# Mutating a helical minibinder against a Dysgonomonas NTF2 family protein

The target is a nuclear transport factor 2 family protein from an unclassified Dysgonomonas, possibly one domain of it: MNTTIKNTIEQLENQLLDAMLHADVETLDKLIHPDLLFNSAMGQTVTKEIDLQSYSSGLMKVHNISATNQQINIIGDTAVVAVTIDMNGEYGVQPISGKVRFLRVWKQFNNNWQIIAGSSVMI

The starting binder has 67 residues in three helices: SEEEEREELIELIREDLAYIMLVDKAYGFKILDLLEKAKKSPKEALERAHRKAAAIVREMKRLAKQN

Predicted complex (target, then binder):
């Protein structure tokens, strides 16, 4: 039933944000598929390694993160999430803040879901 | 002095780098690499790195206003 799957995806999205908030690289590693392709806001490819590196380096520190305007479509073993993320933090000693609109694609593998694709735009 | 000018350029690039890293991590790591190489080079390399980082931030902010 799509409602149960949507609840699962909502929980996974919350786990993702919590992992970013705490720089929980182990959880991020579990949620992101090794073959992830992600289009950045300026048209670059972000792979899993690049994404995790910002957290594992200790330079990216998230102080606040929240999601709004979340939409989830379940399409078989695929879930498409459109969401606005507002975050505040630091890179190194420099304060940063921003609002980004994400599109994320989750795929189910043996009862587990992983992010396989995405893109972002600044707003 | 030239050393003061170099430090000013480095700090300006670091400010832009932080914003770039938030918006686009792939570009962020490219700019980080450029900065680290430019720190080992004549001041002109830092000036070029500064102009590039500033141009990227300007474009990112322009796109954000459109969206």
């Amino acid at each position: 039933m799509n409602t149960t799957i949507k609840n699962t995806i909502e929980q996974l999205e919350n786990q993702l944000l919590d992992a970013m908030l705490h720089a929980d690289v182990e959880t991020l590693d579990k949620l992101i598929h090794p073959d992830l392709l992600f289009n950045s806001a300026m048209g670059q490819t972000v792979t899993k390694e690049i994404d995790l590196q910002s957290y594992s380096s200790g330079l990216m520190k998230v102080h606040n993160i929240s999601a709004t305007n979340q939409q989830i479509n379940i399409i078989g073993d695929t879930a498409v999430v459109a969401v606005t993320i507002d975050m505040n933090g630091e890179y190194g000693v420099q304060p940063i803040s921003g609002k980004v609109r994400f599109l994320r694609v989750w795929k189910q593998f043996n009862n587990n879901w992983q992010i396989i694709a995405g893109s972002s735009v600044m707003i | 002095s030239e050393e003061e000018e170099r430090e000013e350029l480095i700090e300006l690039i670091r400010e832009d780098l932080a914003y770039i890293m938030l918006v686009d991590k792939a570009y962020g790591f490219k700019i980080l690499d450029l900065l680290e190489k430019a720190k080992k080079s004549p001041k002109e390399a830092l000036e070029r790195a500064h102009r590039k980082a500033a141009a990227i931030v300007r474009e990112m902010k322009r796109l954000a206003k459109q969206n």

The site on the target includes strand residues such as S40, Q44, M87, V100 and M122, a helical face bearing I50, D51, Q53 and S54, and loops carrying A41, M42, Y91, Q94 and I96. The binder's first helix lies along the Y91 and Q94 loop and reaches M122. Its second helix meets Q44 and the helical face, and its third runs past M42 and M122.

Every structure here, and every gain, loss or lack of change, is a computational estimate rather than a measurement. Each mutant is built on the running best and compared with it.

## E15K

E15K, in the binder's first helix, is predicted to be harmless. Glutamate and lysine both just graze target Q94, whose neutral amide presumably cares little about the charge reversal. Binder L17 also picks up a contact with target Y91, with no evident benefit. The starting design remains the running best.

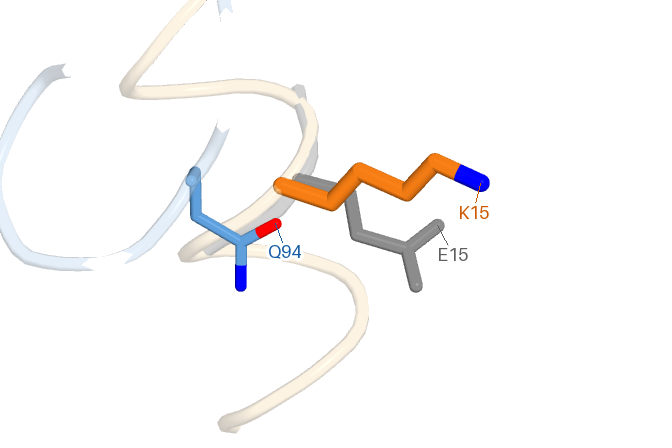
E15K beside target Q94, with the old side chain in gray, the new one in orange and target residues in blue. Throughout, dashed lines are the polar contacts of just the one model drawn; the description keeps to bonds found in a majority of the models.

## I56L

I56L, in the third helix, ranks better. The isoleucine has no lasting contact with the target, while the leucine brushes target M42. Elsewhere, binder L63 settles against M42, Y27 hydrogen-bonds to target Q44, and L17 meets target Y91. So light a touch at position 56 hardly explains the gain alone. Leucine suits a helix better than β-branched isoleucine and may help seat the neighboring side chains. I56L is carried forward.

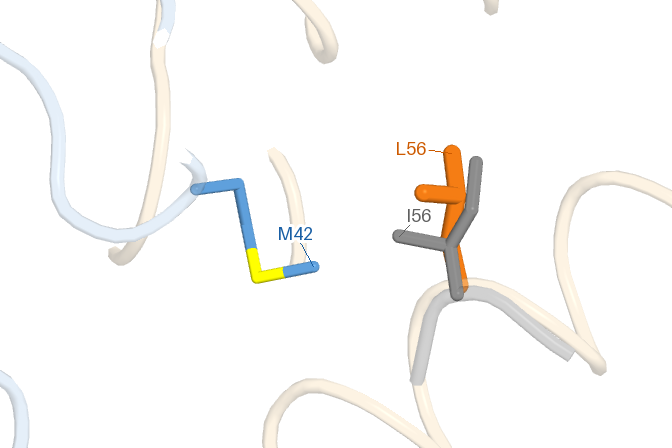
I56L shown with target M42.

## M21D

M21D, in the first helix, is computed to be strongly unfavorable. The methionine rests against target Y91, a good pairing of a flexible nonpolar chain with an aromatic ring. With aspartate, the binder cannot be placed with confidence, so there are no new contacts to read. A short, charged group probably loses that packing and is costly to shield from water. M21 stays.

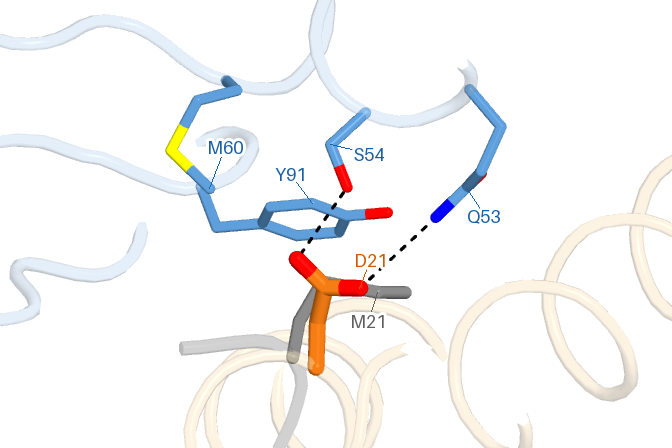
M21D with target Q53, S54, M60 and Y91.

## V23Y

V23Y, at the end of the first helix, is superior by the score. Valine reaches only target M122. Tyrosine keeps that contact, extends to target V100, and forms a main-chain hydrogen bond with the backbone of target A41. Binder Y19 and binder M60 also close onto M122, although K25 gives up a hydrogen bond to the backbone of target D51.

The ring seems to cover a hydrophobic patch that valine is too small to span. The bond to A41 uses no side-chain atoms, so it likely reflects a shift in how the backbone sits. The running best now carries I56L and V23Y.

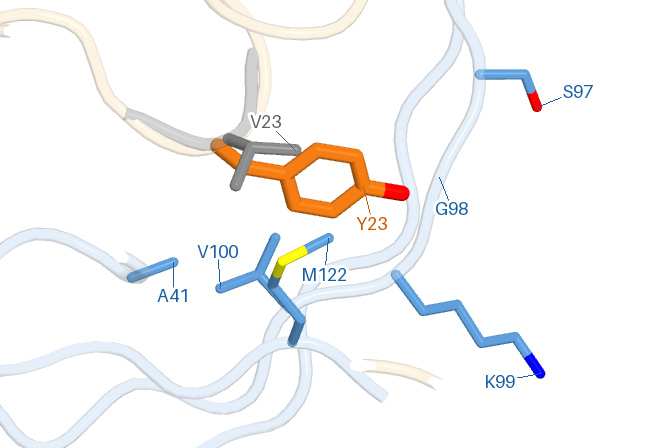
V23Y among target A41, S97, G98, K99, V100 and M122.

## A18L

A18L ranks far worse. The alanine, on the first helix, sits against target Q94, and the leucine mutant yields no reliable model of the complex. The likely reason is crowding: where the helix passes close to this target loop, a methyl group fits but a leucine may push the two apart. A18 is kept.

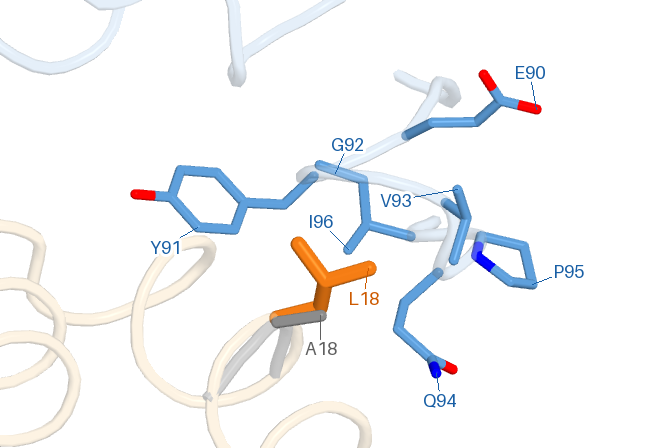
A18L, laid onto the earlier design's pose, with target residues E90 through I96.

## R14Q

The predicted effect of R14Q is neutral. Arginine and glutamine both lean on target Q94 from the first helix, so this contact appears not to need a positive charge. Binder E11 loses its hydrogen bond to Q94 at no apparent cost. The running best is unchanged.

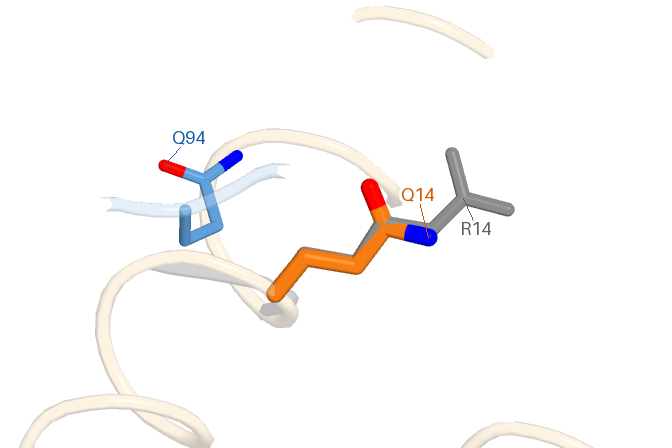
R14Q next to target Q94.

## E15K with I56L and V23Y present

On this background, E15K is predicted to be harmless. Binder E15 now lies more fully against target Q94, and lysine does the same. The methylene groups that both side chains share may be all the contact needs. The mutation is not adopted here.

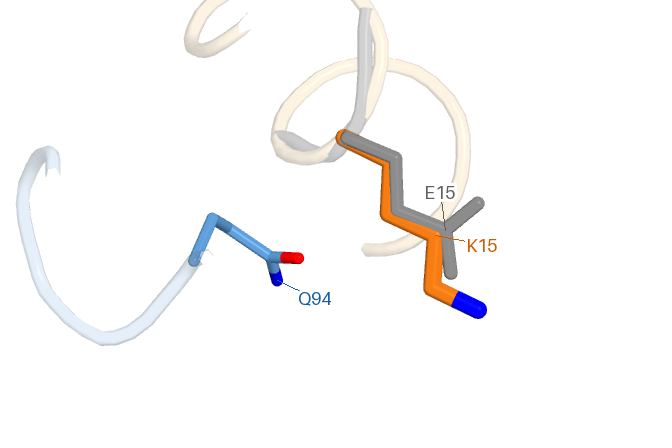
E15K alongside target Q94.

## K37R

K37R, in the second helix, ranks about level with the running best. Neither side chain makes a steady contact with the target, and the swap preserves the charge, so little changes for the interface. K37 stays.

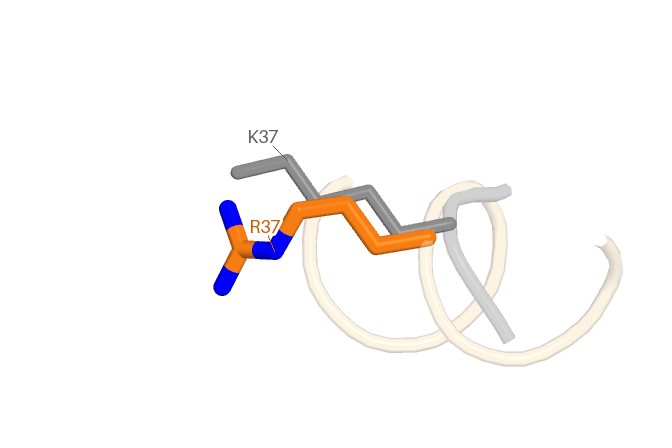
K37R, with no target residue near enough to draw.

## K65E

K65E is computed to make no real difference. Neither lysine nor glutamate engages the target from this position near the end of the third helix. The binder's terminal N67 slips off target V121, a contact that seems dispensable. The mutation is set aside.

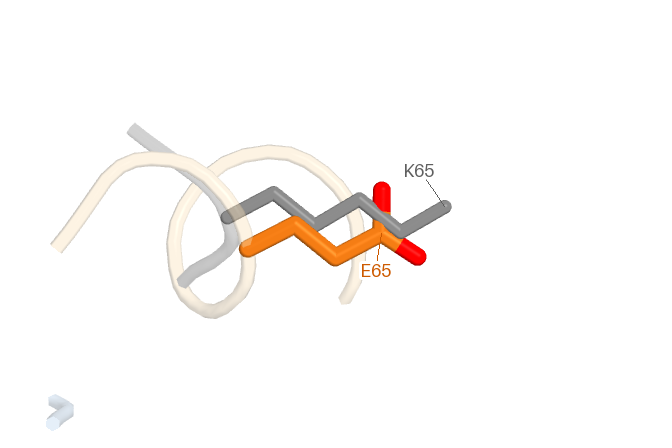
K65E, with no target residue close enough to be shown.

## R14Q, S41G and K65E

Together, R14Q, S41G and K65E leave the ranking essentially unchanged. Binder Q14 keeps the contact with target Q94, while binder positions 41, in a loop, and 65 stay clear of the target before and after. The E11 hydrogen bond to Q94 and the N67 contact with V121 both disappear, as they do in the respective single mutants. Even their joint loss is tolerated, but none of these mutations is kept.

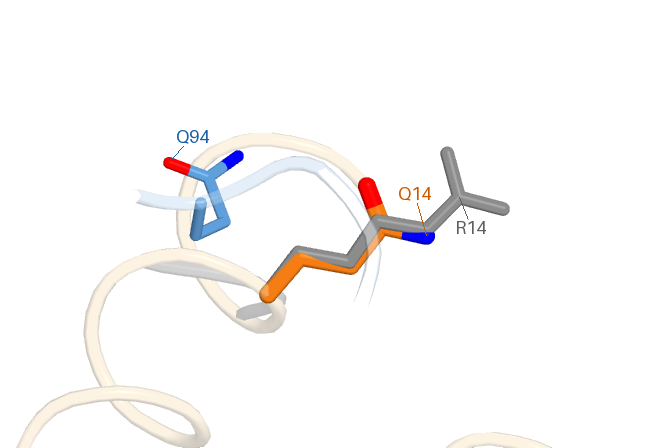
R14Q from the triple mutant, with target Q94.

## E8R

E8R is neither superior nor inferior by the score. This position, early in the first helix, has no sustained target contact with either charge, which probably explains the indifference. The running best keeps E8.

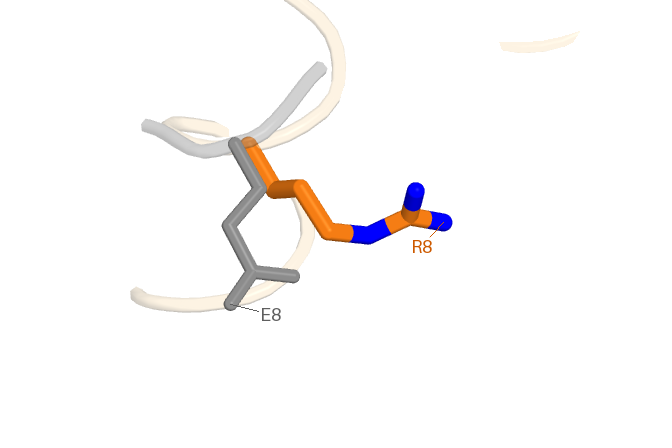
E8R, with no target residue within drawing range.

## R14Q, E15K and L63V

The combination of R14Q, E15K and L63V is predicted to be helpful. Binder positions 14 and 15 still lie against target Q94, and valine takes over leucine's contact with target M42 in the third helix. The E11 hydrogen bond to Q94 is lost, as is binder D24's packing against M42.

These contacts do not explain the gain. R14Q and E15K are each neutral alone, which makes a better fit of valine at M42 a tempting inference. But L63V is never tested alone, and the mutations may act together. All three enter the running best.

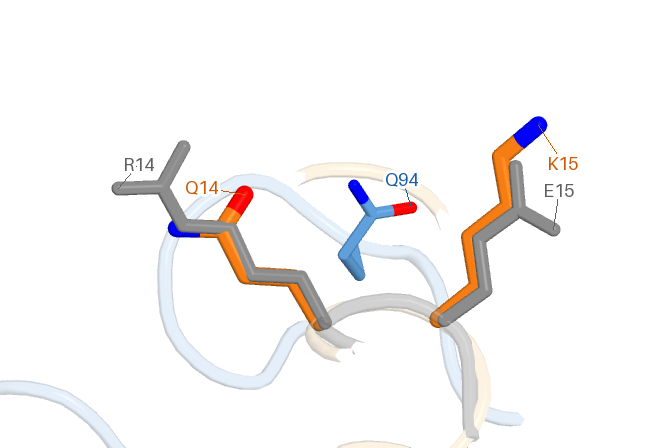
R14Q and E15K around target Q94.

## Q14L, K25L and V63A

Q14L, K25L and V63A together are computed to be highly unfavorable. Binder L14 still touches target Q94, and E11 regains its hydrogen bond there. Binder K25, at the start of the second helix, forms a salt bridge with target D51 and both hydrogen-bonds to and lies against target S54. Leucine replaces this with a nonpolar contact on D51, leaving the carboxylate without its partner. Meanwhile, alanine at 63 no longer holds onto target M42.

The losses at 25 and 63 are both plausible causes, but this mutant cannot apportion the blame. The running best stands.

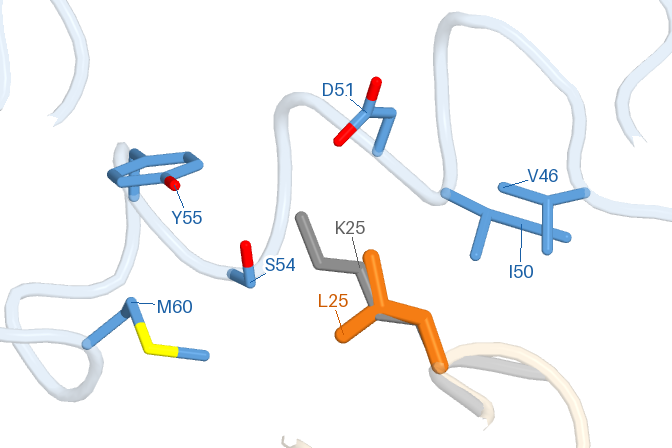
K25L with target V46, I50, D51, S54, Y55 and M60.

## D24M

D24M is markedly inferior by the score. In the loop between the binder's first two helices, aspartate hydrogen-bonds to target S40 and the backbone of target M42, and nestles against S40 and Q44. Methionine offers only nonpolar contact with target A41 and M42.

The surroundings rearrange too. Binder Y23 loses its backbone bond to A41, and Y27 loses both its contact with M42 and its hydrogen bond to Q44. New backbone hydrogen bonds from binder K25 and A26 to Q44, and an A26 contact with target I50, do not compensate. The short carboxylate appears to hold this turn in register with the target, so D24 is retained.

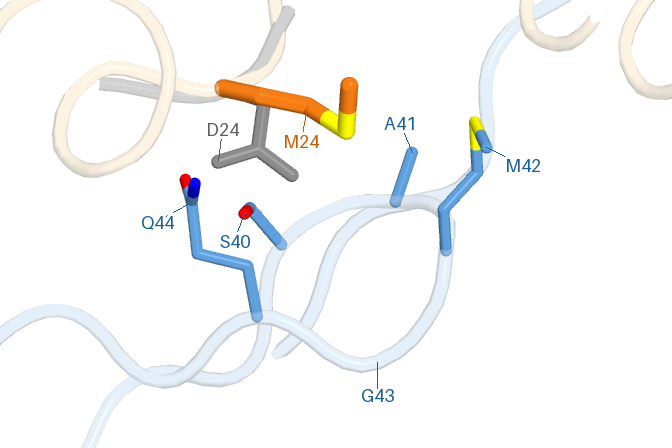
D24M against target S40, A41, M42, G43 and Q44.

## Q14R

Restoring arginine with Q14R is predicted to be harmless. Either side chain rests on target Q94, and binder E11 recovers its hydrogen bond to that residue without improving the ranking. This suggests the earlier triple mutant's gain does not depend on glutamine here. The running best keeps Q14.

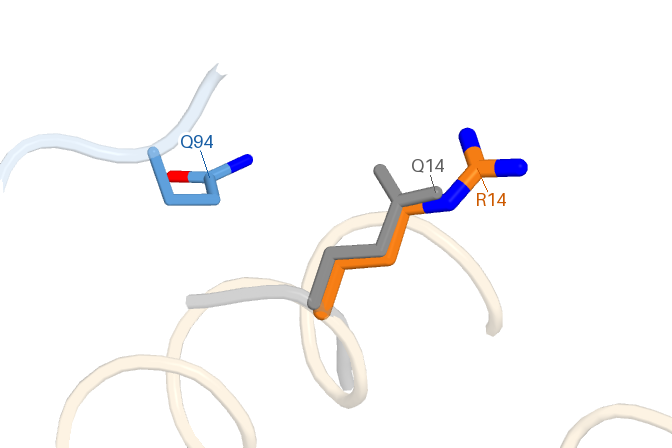
Q14R beside target Q94.

## K25G

K25G ranks worse. Glycine gives up the salt bridge to target D51 and all contact with target S54, leaving only a glancing touch on target I50. Binder Y27 also loses its hydrogen bond to target Q44. This single mutation supports a real role for the lysine, whose charge and reach suit D51 and S54, though glycine may also loosen the start of the helix. K25 stays.

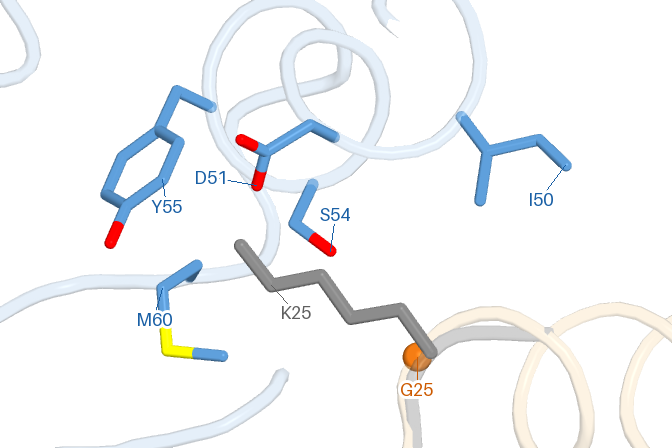
K25G facing target I50, D51, S54, Y55 and M60.

## K15Q

With K15Q, the computed effect is negligible. Glutamine lies against target Q94 as lysine does, and binder E11 again hydrogen-bonds to Q94 without benefit. Position 15 thus appears to accept acidic, basic and neutral polar side chains. The running best is unchanged.

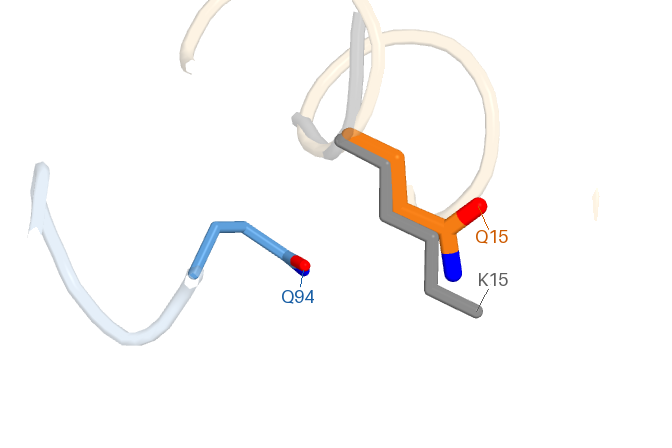
K15Q shown with target Q94.

## L22K

L22K, late in the first helix, is predicted to be harmful. Leucine fits against target M87, I96 and S97. Lysine keeps I96 and S97 and reaches G98, but loses M87. Its slim chain probably fills this largely hydrophobic spot less well, and its charge finds no acidic partner. L22 is kept.

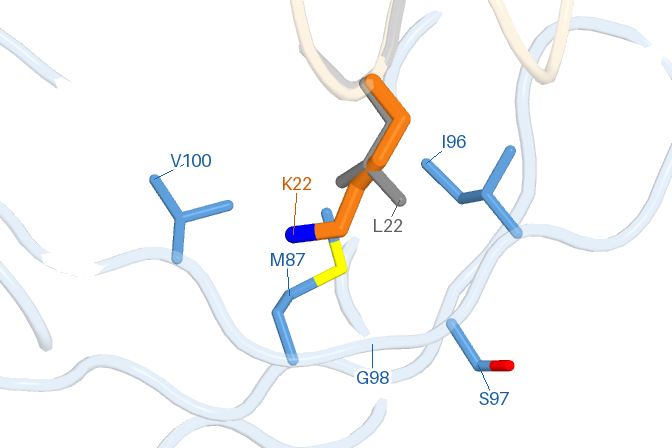
L22K among target M87, I96, S97, G98 and V100.

## The best design

The best design overall carries R14Q, E15K, V23Y, I56L and L63V. It ranks far better than the start, and its interface is predicted with confidence.

Its sequence is: SEEEEREELIELIQKDLAYIMLYDKAYGFKILDLLEKAKKSPKEALERAHRKAAALVREMKRVAKQN

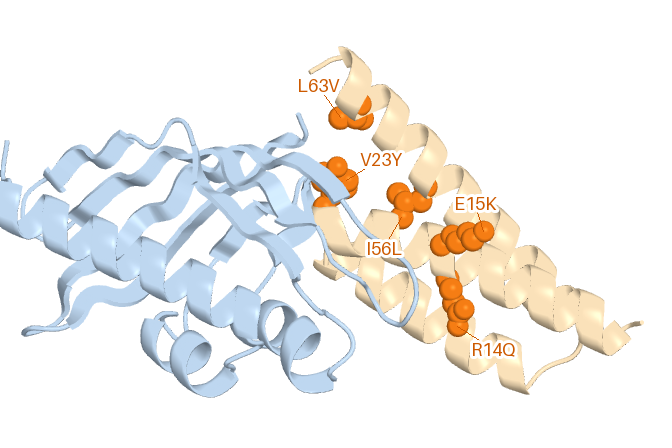
The whole final complex, with the target in pale blue, the binder in pale orange and side chains that differ from the start as orange spheres.

## What this target wants from a binder

The predictions favor an interface centered on the end of the binder's first helix and the turn that follows. They call for a small residue at 18 against target Q94, and nonpolar side chains at 21 against Y91 and at 22 against M87 and I96. At 23, a tyrosine spanning target V100 and M122 is preferred to valine. Two polar anchors follow: binder D24, hydrogen-bonded to target S40 and the M42 backbone, and binder K25, paired with target D51 and S54.

On the third helix, the predictions favor leucine at 56 and, less certainly, valine at 63, both near target M42. Binder Y27, F29, K30 and M60 also contact the target but are untested. Positions 14 and 15 tolerate several polar side chains, and the swaps tried at 8, 37, 41 and 65 matter little.

The changes to avoid, by these predictions, are added bulk at 18, charge at 21 or 22, and loss of the polar side chains at 24 and 25.